The target is dihydrofolate reductase from an unclassified Mesoplasma.

Target sequence: MITLIWAQTKKKVIGKDHQLPWKLVDEMKHFQQQTLNKSVLMGRKTWDALHIQPLPGRKNIVLTHQSRNNFPHQVEVITNLDSFLEQYTNQVEELMIIGGREVFDQVIKKANKLVVSIIDQDYPGDTYAPEIDPKVWKVVETKVYPEFSVYTFLRI

Starting minibinder: QPRKTRRERVLDAYDLLMEANSGLHTEPFTDREVREIVDAIEILYEHGYLSPARRRAFLRGLAEHNRRLAQ

This is the structural model for those sequences.
């Protein structure tokens, strides 16, 4: 099972200068709750943006052509996304795709679920979320928080 | 209290450090709070979750927070 998870503004901003433009403790806790005890897949830029590496309590997988020696022993480094994703196709075990934009664009066609936080406040940014086609994706759950809302989409 | 596992200590340290670094604190941390934050940084560093450079950056940020908010 392949799930994309991200947070964006209403104008689809997901980043600025390789960082999140916002600091929302409850959104960070939501992300941890959704990803804890699972495998998380990210690109190198997303890995570099983590202030604490690897993400604790999760199997971290980084898509990169960099040497394996640049990464901690507990991190899995992959160079071939399509072959790696086959392990989760038609499987119960969930793979969480946590970014960035380029990884989202490559995986979304194979994804089963999207978990998207919409941040109420506007923030300027330089990186944007992928389009969510309403002909392909249907909202099946909404959770409202004081400063953001979480939408869960399933593939139609 | 029973001894925490390594996993529990790491996750508790992670949560404490992320909350301390949230940007929502408008007052200097007390001496007790500083000790708790430093302990969290050291736990994460000792278990391989912080580079030496990131450890120093968190410690500097903590000191800068208190200096900036002390009048």
């Amino acid at each position: 099972m392949i799930t994309l998870i991200w947070a964006q503004t209403k104008k689809k901003v997901i980043g600025k200068d390789h960082q999140l433009p916002w600091k929302l403790v409850d959104e960070m806790k939501h992300f941890q709750q959704q990803t804890l005890n699972k495998s998380v897949l990210m690109g190198r830029k997303t890995w570099d943006a983590l202030h604490i590496q690897p993400l604790p309590g999760r199997k971290n997988i980084v898509l990169t052509h960099q040497s394996r020696n640049n990464f901690p022993h507990q991190v899995e480094v992959i160079t071939n996304l399509d072959s790696f994703l086959e392990q989760y196709t038609n499987q119960v075990e969930e793979l969480m795709i946590i970014g960035g934009r380029e990884v989202f664009d490559q995986v979304i066609k194979k994804a089963n679920k999207l978990v998207v936080s919409i941040i109420d406040q506007d923030y300027p940014g330089d990186t944007y979320a992928p389009e969510i086609d309403p002909k392909v994706w249907k909202v099946v759950e909404t959770k409202v928080y004081p400063e953001f809302s979480v939408y869960t989409f399933l593939r139609i | 209290q029973p001894r925490k596992t390594r996993r529990e200590r790491v996750l508790d340290a992670y949560d404490l450090l992320m909350e301390a670094n949230s940007g929502l604190h408008t007052e200097p941390f007390t001496d007790r709070e500083v000790r708790e934050i430093v302990d969290a940084i050291e736990i994460l560093y000792e278990h391989g979750y912080l580079s030496p450079a990131r450890r120093r950056a968190f410690l500097r940020g903590l000191a800068e927070h208190n200096r900036r908010l002390a009048q």

All structures and effects described here were predicted by computer and judged at the binding interface, not measured.

## Candidate 1: Gly48→Ser

Swapping the binder's Gly48 for serine left predicted affinity essentially unchanged. This loop glycine only grazed the target's Gln53 and Pro54, and serine did the same, its hydroxyl finding no steady partner. The starting design remained the running best.

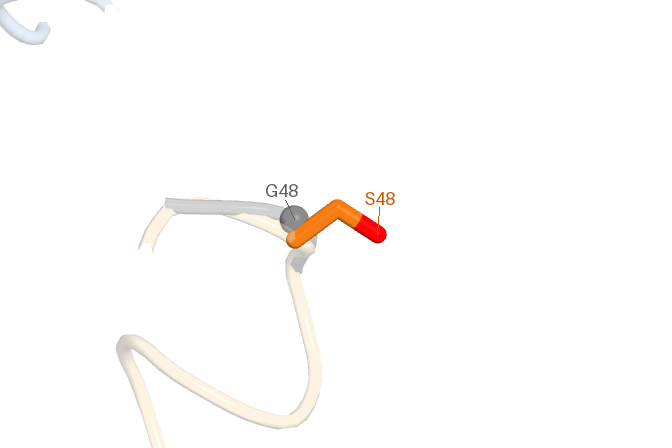
Gly48→Ser has no target residue near enough to draw; close-ups show old side chains in gray, new ones in orange and target residues in blue. The close-ups each come from a single predicted structure, whose polar contacts are dashed; some don't hold up in repeat predictions, and the text doesn't count them.

## Candidate 2: Asp15→Phe

With Asp15→Phe in its first helix, the design was a better predicted binder. Aspartate had hydrogen-bonded to the target's Gln32. Phenylalanine packed against that residue instead, while the binder's Tyr14 gained a hydrogen bond to it. Glutamine offers a flat amide and a short hydrocarbon stretch for a ring to rest on, so the swap probably added buried surface while still giving Gln32 a polar partner. This became the running best.

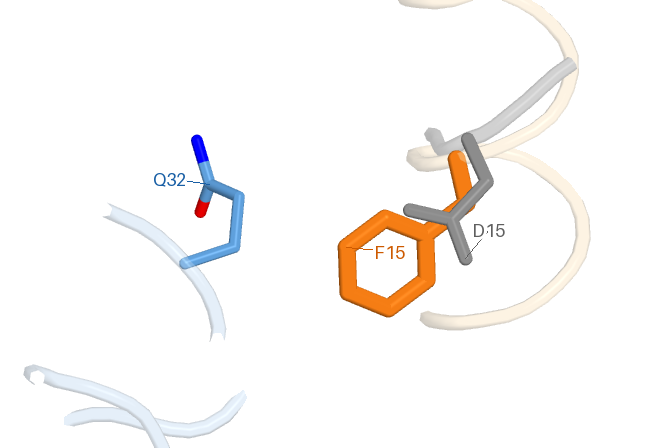
Asp15→Phe is shown beside the target's Gln32.

## Candidate 3: Asn21→His, Ser22→Val, His25→Phe

Together, Asn21→His, Ser22→Val and His25→Phe ranked higher than the running best. At the end of the first helix, Asn21 had merely brushed the target's Lys23; histidine made a backbone hydrogen bond to it and lay against the target's His51. Ser22 had touched only Val25 of the target, whereas valine also reached Lys23, Leu24 and Met28, a largely greasy patch suited to its methyl groups. The binder's loop position 25 made no steady contact before or after.

Meanwhile, the binder's Tyr14 moved its hydrogen bond from the target's Gln32 to Arg58 and packed against that arginine. Broader packing may explain the gain, though no single swap can be credited. All three were carried forward.

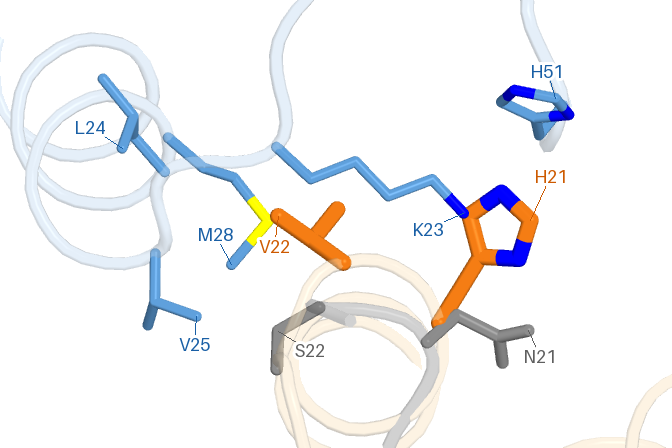
Ser22→Val and Asn21→His are shown with the target's Lys23, Leu24, Val25, Met28 and His51.

## Candidate 4: Asp39→Glu

Asp39→Glu made no real difference to predicted binding. The swap kept a negative charge in the second helix, where neither side chain had a lasting contact with the target. Elsewhere, the binder's Arg54 engaged the target's Gln53, and its His21 slipped off the target's His51. The running best stayed.

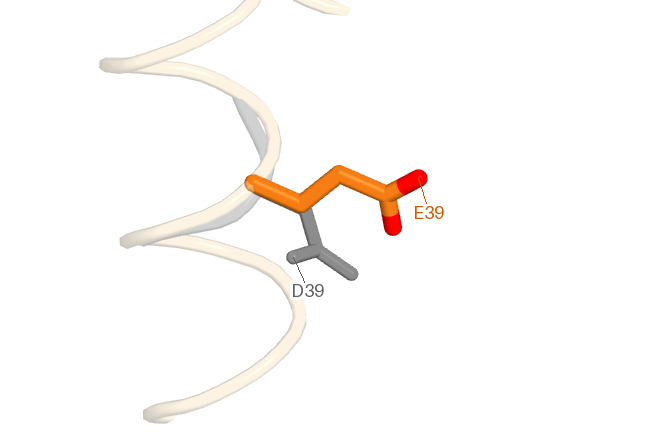
Asp39→Glu is shown with no target residue close enough to draw.

## Candidate 5: Leu69→Met

The Leu69→Met candidate ranked about level with the running best. Near the end of the third helix, one hydrophobic side chain replaced another, and neither engaged the target steadily. The swap was not kept.

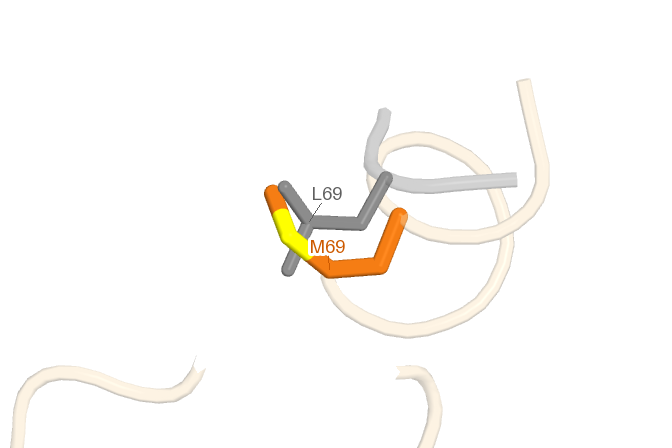
Leu69→Met is shown without target residues, as none lies close enough.

## Candidate 6: Arg7→Leu, Glu19→Gln, Phe58→Tyr

Predicted affinity was far lower with Arg7→Leu, Glu19→Gln and Phe58→Tyr. In the first helix, leucine gave up arginine's hydrogen bond to the target's Asn37 and settled on Pro56 and Gly57. Neutral Gln19 still touched the target's Val25 but lacked glutamate's salt bridge to Lys29. In the third helix, tyrosine traded phenylalanine's packing on the target's His51 and Ile52 for a hydrogen bond to the His51 backbone.

The binder's Tyr14 also lost its packing on the target's Gln32 and Pro56 and its bond to Arg58. Any of these losses could have contributed, and all three swaps were dropped.

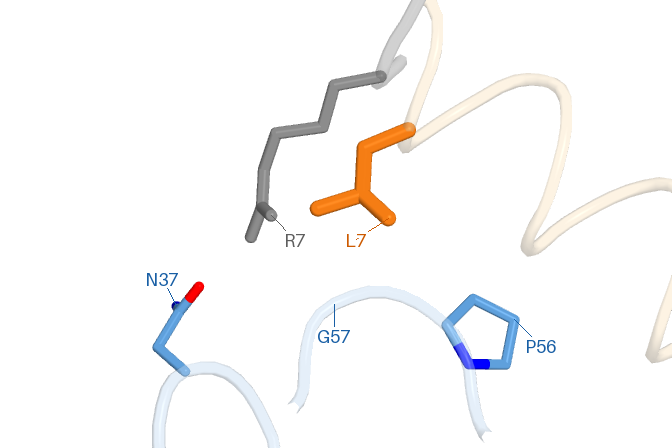
Arg7→Leu is shown with the target's Asn37, Pro56 and Gly57.

## Candidate 7: Phe15→Trp

After Phe15→Trp, the design was predicted to bind more weakly. Tryptophan kept the packing on the target's Gln32 and reached Lys29 as well. However, the binder's Leu11 came off the target's Leu36, and its Tyr14 left Arg58 to bond with Gln32. The larger ring seems to have unsettled its neighbours, costing more than its added contact was worth. Phe15 stayed.

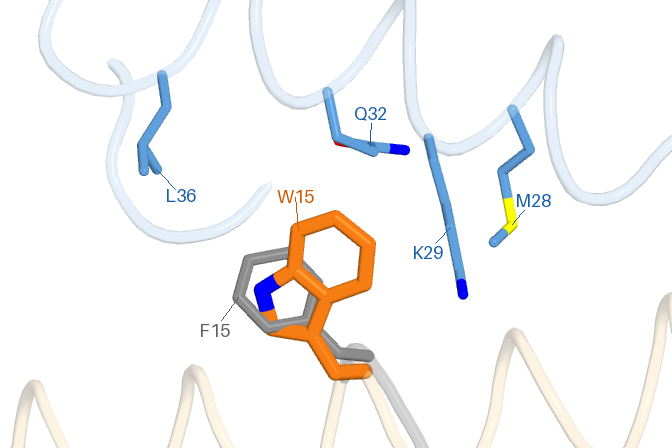
Phe15→Trp is shown with the target's Met28, Lys29, Gln32 and Leu36.

## Candidate 8: Leu11→Asn, Tyr14→Trp, Glu19→Ala

Combining Leu11→Asn, Tyr14→Trp and Glu19→Ala in the first helix gave a much poorer predicted binder. Leucine had rested on the target's Leu36 and Pro56; polar asparagine left both and made a backbone hydrogen bond to Gln32. Trp14 retained tyrosine's packing on the target's Gln32, Ile52 and Pro56 and added Leu55, but lost Arg58. Ala19 still touched the target's Val25 but could not pair with Lys29.

The damage cannot be divided among the swaps, though lost hydrophobic cover and lost polar pairings are both plausible causes. None was kept.

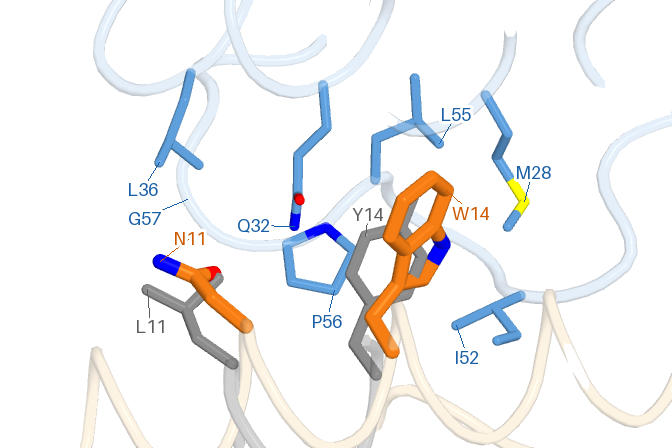
Tyr14→Trp and Leu11→Asn are shown with the target's Met28, Gln32, Leu36, Ile52, Leu55, Pro56 and Gly57.

## Candidate 9: Val10→Ile, Tyr14→Glu, Leu50→Phe

The candidate carrying Val10→Ile, Tyr14→Glu and Leu50→Phe ranked far lower. It had no reliable predicted pose, so its new contacts are unknown. Previously, the binder's Val10 had sat on the target's Pro56, its loop residue Leu50 on Ile52, and its Tyr14 on both. Placing a charge against this nonpolar surface is a likely culprit, but the two bulkier side chains may also have crowded it. The running best was retained.

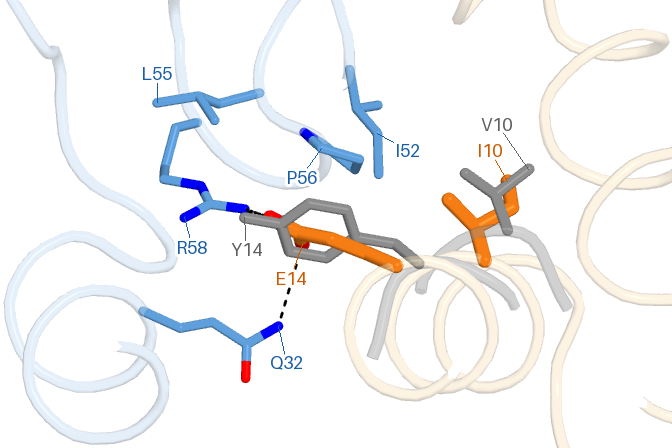
Tyr14→Glu and Val10→Ile are shown with the target's Gln32, Ile52, Leu55, Pro56 and Arg58.

## Candidate 10: Leu11→Ala

On its own, Leu11→Ala made predicted binding much weaker. Leucine had spanned the target's Leu36 and Pro56, while alanine was too short to hold either. The binder's Arg7 also lost its bond to the target's Asn37, and its Tyr14 shifted from Arg58 toward Gln32 and Leu55. Leu11 thus appears both to fill a hydrophobic gap and to keep the first helix seated. It stayed in place.

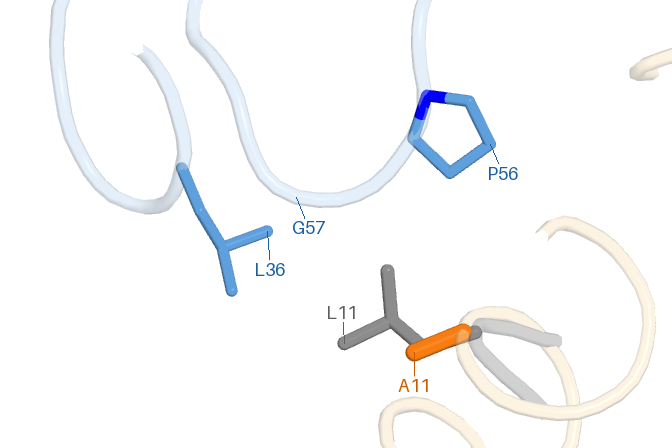
Leu11→Ala is shown with the target's Leu36, Pro56 and Gly57.

## Candidate 11: Phe15→Leu, Tyr49→Ser, Arg54→Ser

With Phe15→Leu, Tyr49→Ser and Arg54→Ser, predicted affinity was sharply lower. Leu15 still packed on the target's Gln32. In the binder's loop, Ser49 preserved the backbone-to-backbone hydrogen bond with the target's Gln53 but lost the ring's packing on Ile52, Pro54 and Pro56. In the third helix, Arg54 had bonded to the backbone of the target's Asp48 and Leu50, whereas serine only skimmed His51.

Both serines removed contacts with the same target loop, which probably mattered, though neither was tested alone. The swaps were discarded.

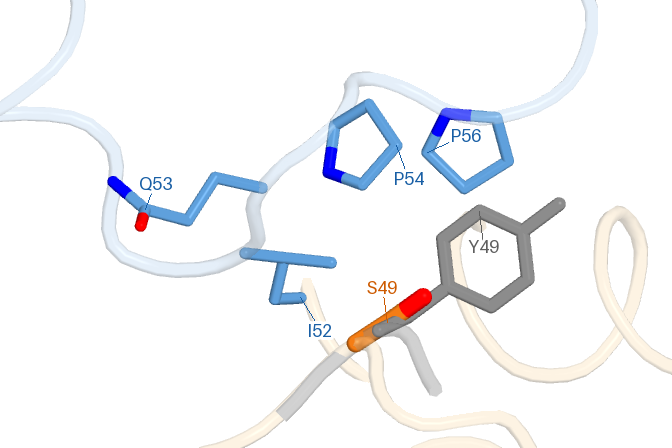
Tyr49→Ser is shown with the target's Ile52, Gln53, Pro54 and Pro56.

## Candidate 12: Arg54→Gln

Arg54→Gln was predicted to bind about as tightly as the running best. Glutamine kept the hydrogen bond to the backbone of the target's Leu50 and exchanged the one to Asp48 for one to Gln53, while the binder's Tyr49 lost touch with Ile52. A long hydrogen-bonding side chain seems sufficient here, even without a positive charge. With nothing gained, Arg54 remained.

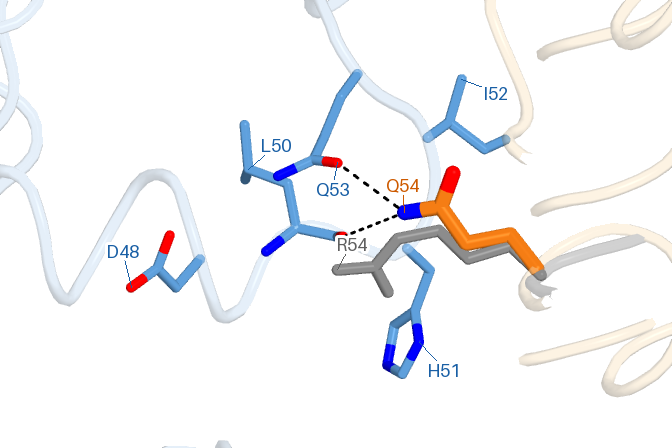
Arg54→Gln is shown with the target's Asp48, Leu50, His51, Ile52 and Gln53.

## Candidate 13: Tyr49→Phe

Predicted affinity held steady after Tyr49→Phe. Like tyrosine, phenylalanine covered the target's Ile52, Pro54 and Pro56 and kept the backbone bond to Gln53. Aromatic rings stack well on prolines, and the hydroxyl appeared dispensable. The running best kept its tyrosine.

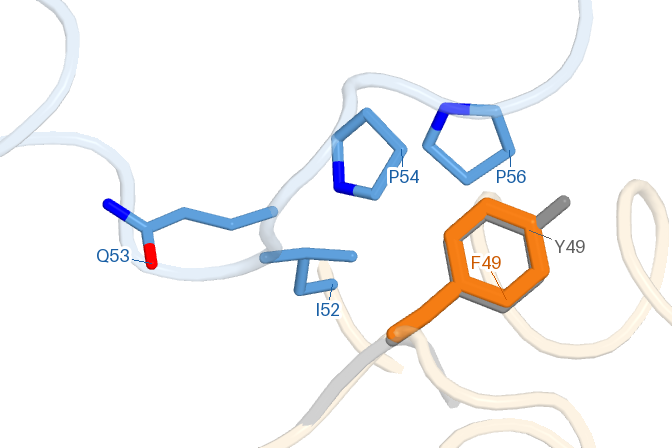
Tyr49→Phe is shown with the target's Ile52, Gln53, Pro54 and Pro56.

## Candidate 14: Leu11→Asn, Leu17→Val, Leu24→Pro

Predicted binding was far weaker when Leu11→Asn, Leu17→Val and Leu24→Pro were combined. Asn11 made only glancing contact with the target's Leu36 and Pro56, and the shorter Val17 scarcely reached Ile52, where leucine had packed. The binder's loop position 24 was marginal either way, and its Tyr14 again lost the target's Arg58.

Since removing Leu11 alone had been costly, it may account for much of this drop, although the other swaps could have added to it. None was carried forward.

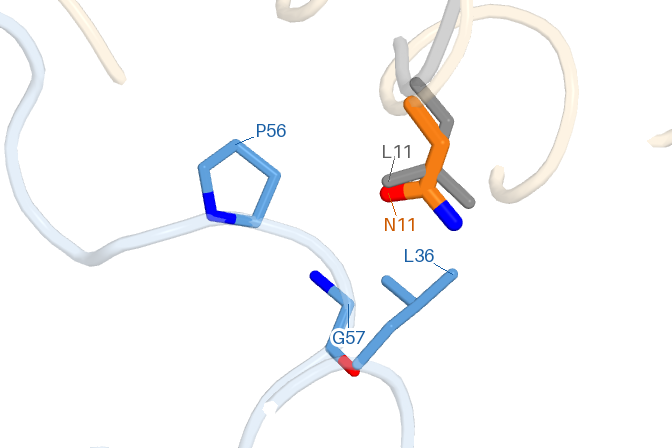
Leu11→Asn is shown with the target's Leu36, Pro56 and Gly57.

## Candidate 15: His21→Leu

His21→Leu produced a comparable predicted binder. Leucine still lay against the target's His51 but lacked the backbone hydrogen bond to Lys23. Other changes may have balanced out: the binder's Met18 gained contact with the target's His51 and its Leu44 with Ile52, while its Phe58 left Ile52. Histidine did not seem essential, but it stayed in the running best.

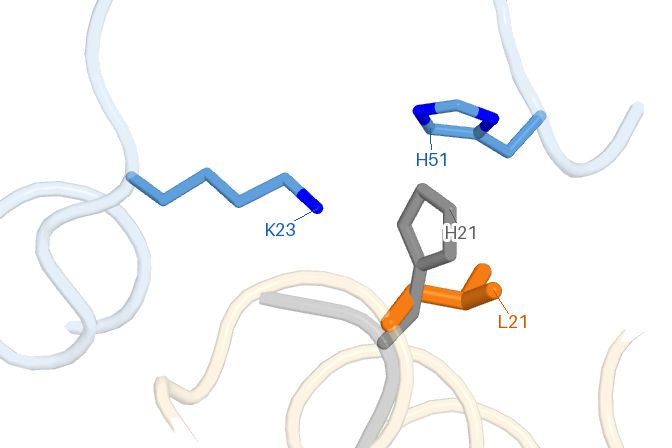
His21→Leu is shown with the target's Lys23 and His51.

## Candidate 16: Leu17→Asn

The single swap Leu17→Asn ranked far below the running best. Leucine had packed from the first helix onto the target's Ile52. The variant could not be placed on the target with confidence, so no new contacts can explain the result. A polar amide plausibly suits this hydrophobic spot poorly, and asparagine may also weaken the helix. The swap was rejected.

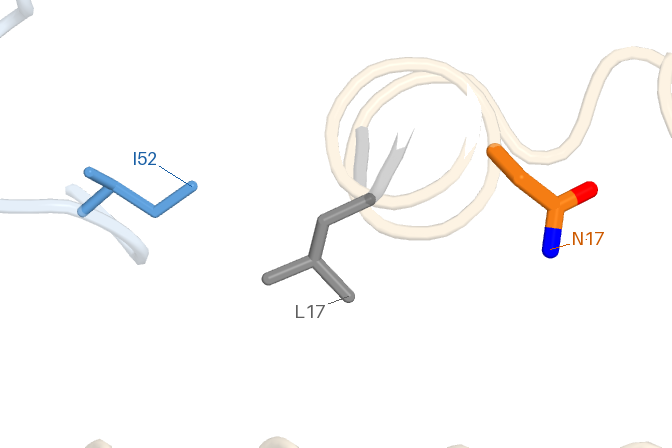
Leu17→Asn is shown near the target's Ile52, with the variant laid onto the earlier design's pose.

## What this target wants

The best design overall was candidate 3, which carried Asp15→Phe, Asn21→His, Ser22→Val and His25→Phe. It was predicted to bind more tightly than the starting design, with a confidently modelled interface.

Final sequence: QPRKTRRERVLDAYFLLMEAHVGLFTEPFTDREVREIVDAIEILYEHGYLSPARRRAFLRGLAEHNRRLAQ

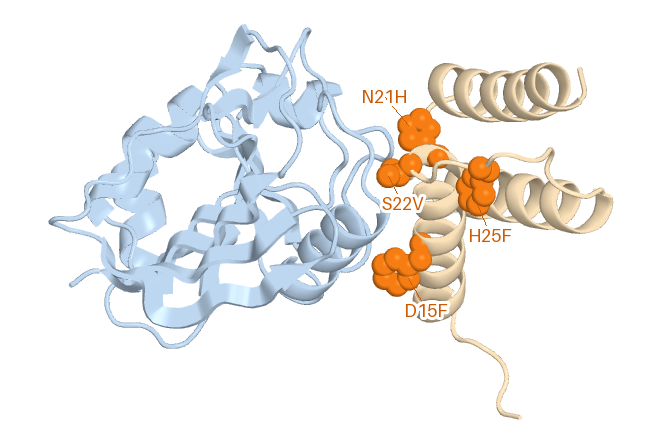
The whole final complex is shown with the target in pale blue, the binder in pale orange and side chains that differ from the start as orange spheres.

The predictions favor hydrophobic cover over the target's Leu36, Ile52 and Pro56. The binder's Leu11 and Leu17 had the clearest support, since replacing either alone was very costly. Its Val10, Tyr14, Leu50 and Phe58 completed that surface, along with Tyr49, where phenylalanine served equally. At binder position 15, facing the target's Gln32, phenylalanine outranked both aspartate and tryptophan. The binder's Met18 and Val22 covered the target's Met28, and either histidine or leucine suited position 21.

Among polar contacts, the predictions favor arginine or glutamine at binder position 54 to reach the target's loop backbone. The best design also paired its Arg7, Tyr14 and Glu19 with the target's Asn37, Arg58 and Lys29, respectively, though none of these pairings was tested in isolation. Conservative swaps at binder positions 39, 48 and 69 offered nothing. Above all, the predictions argue against small or polar side chains in the hydrophobic centre, and against extra bulk that displaces neighbouring contacts.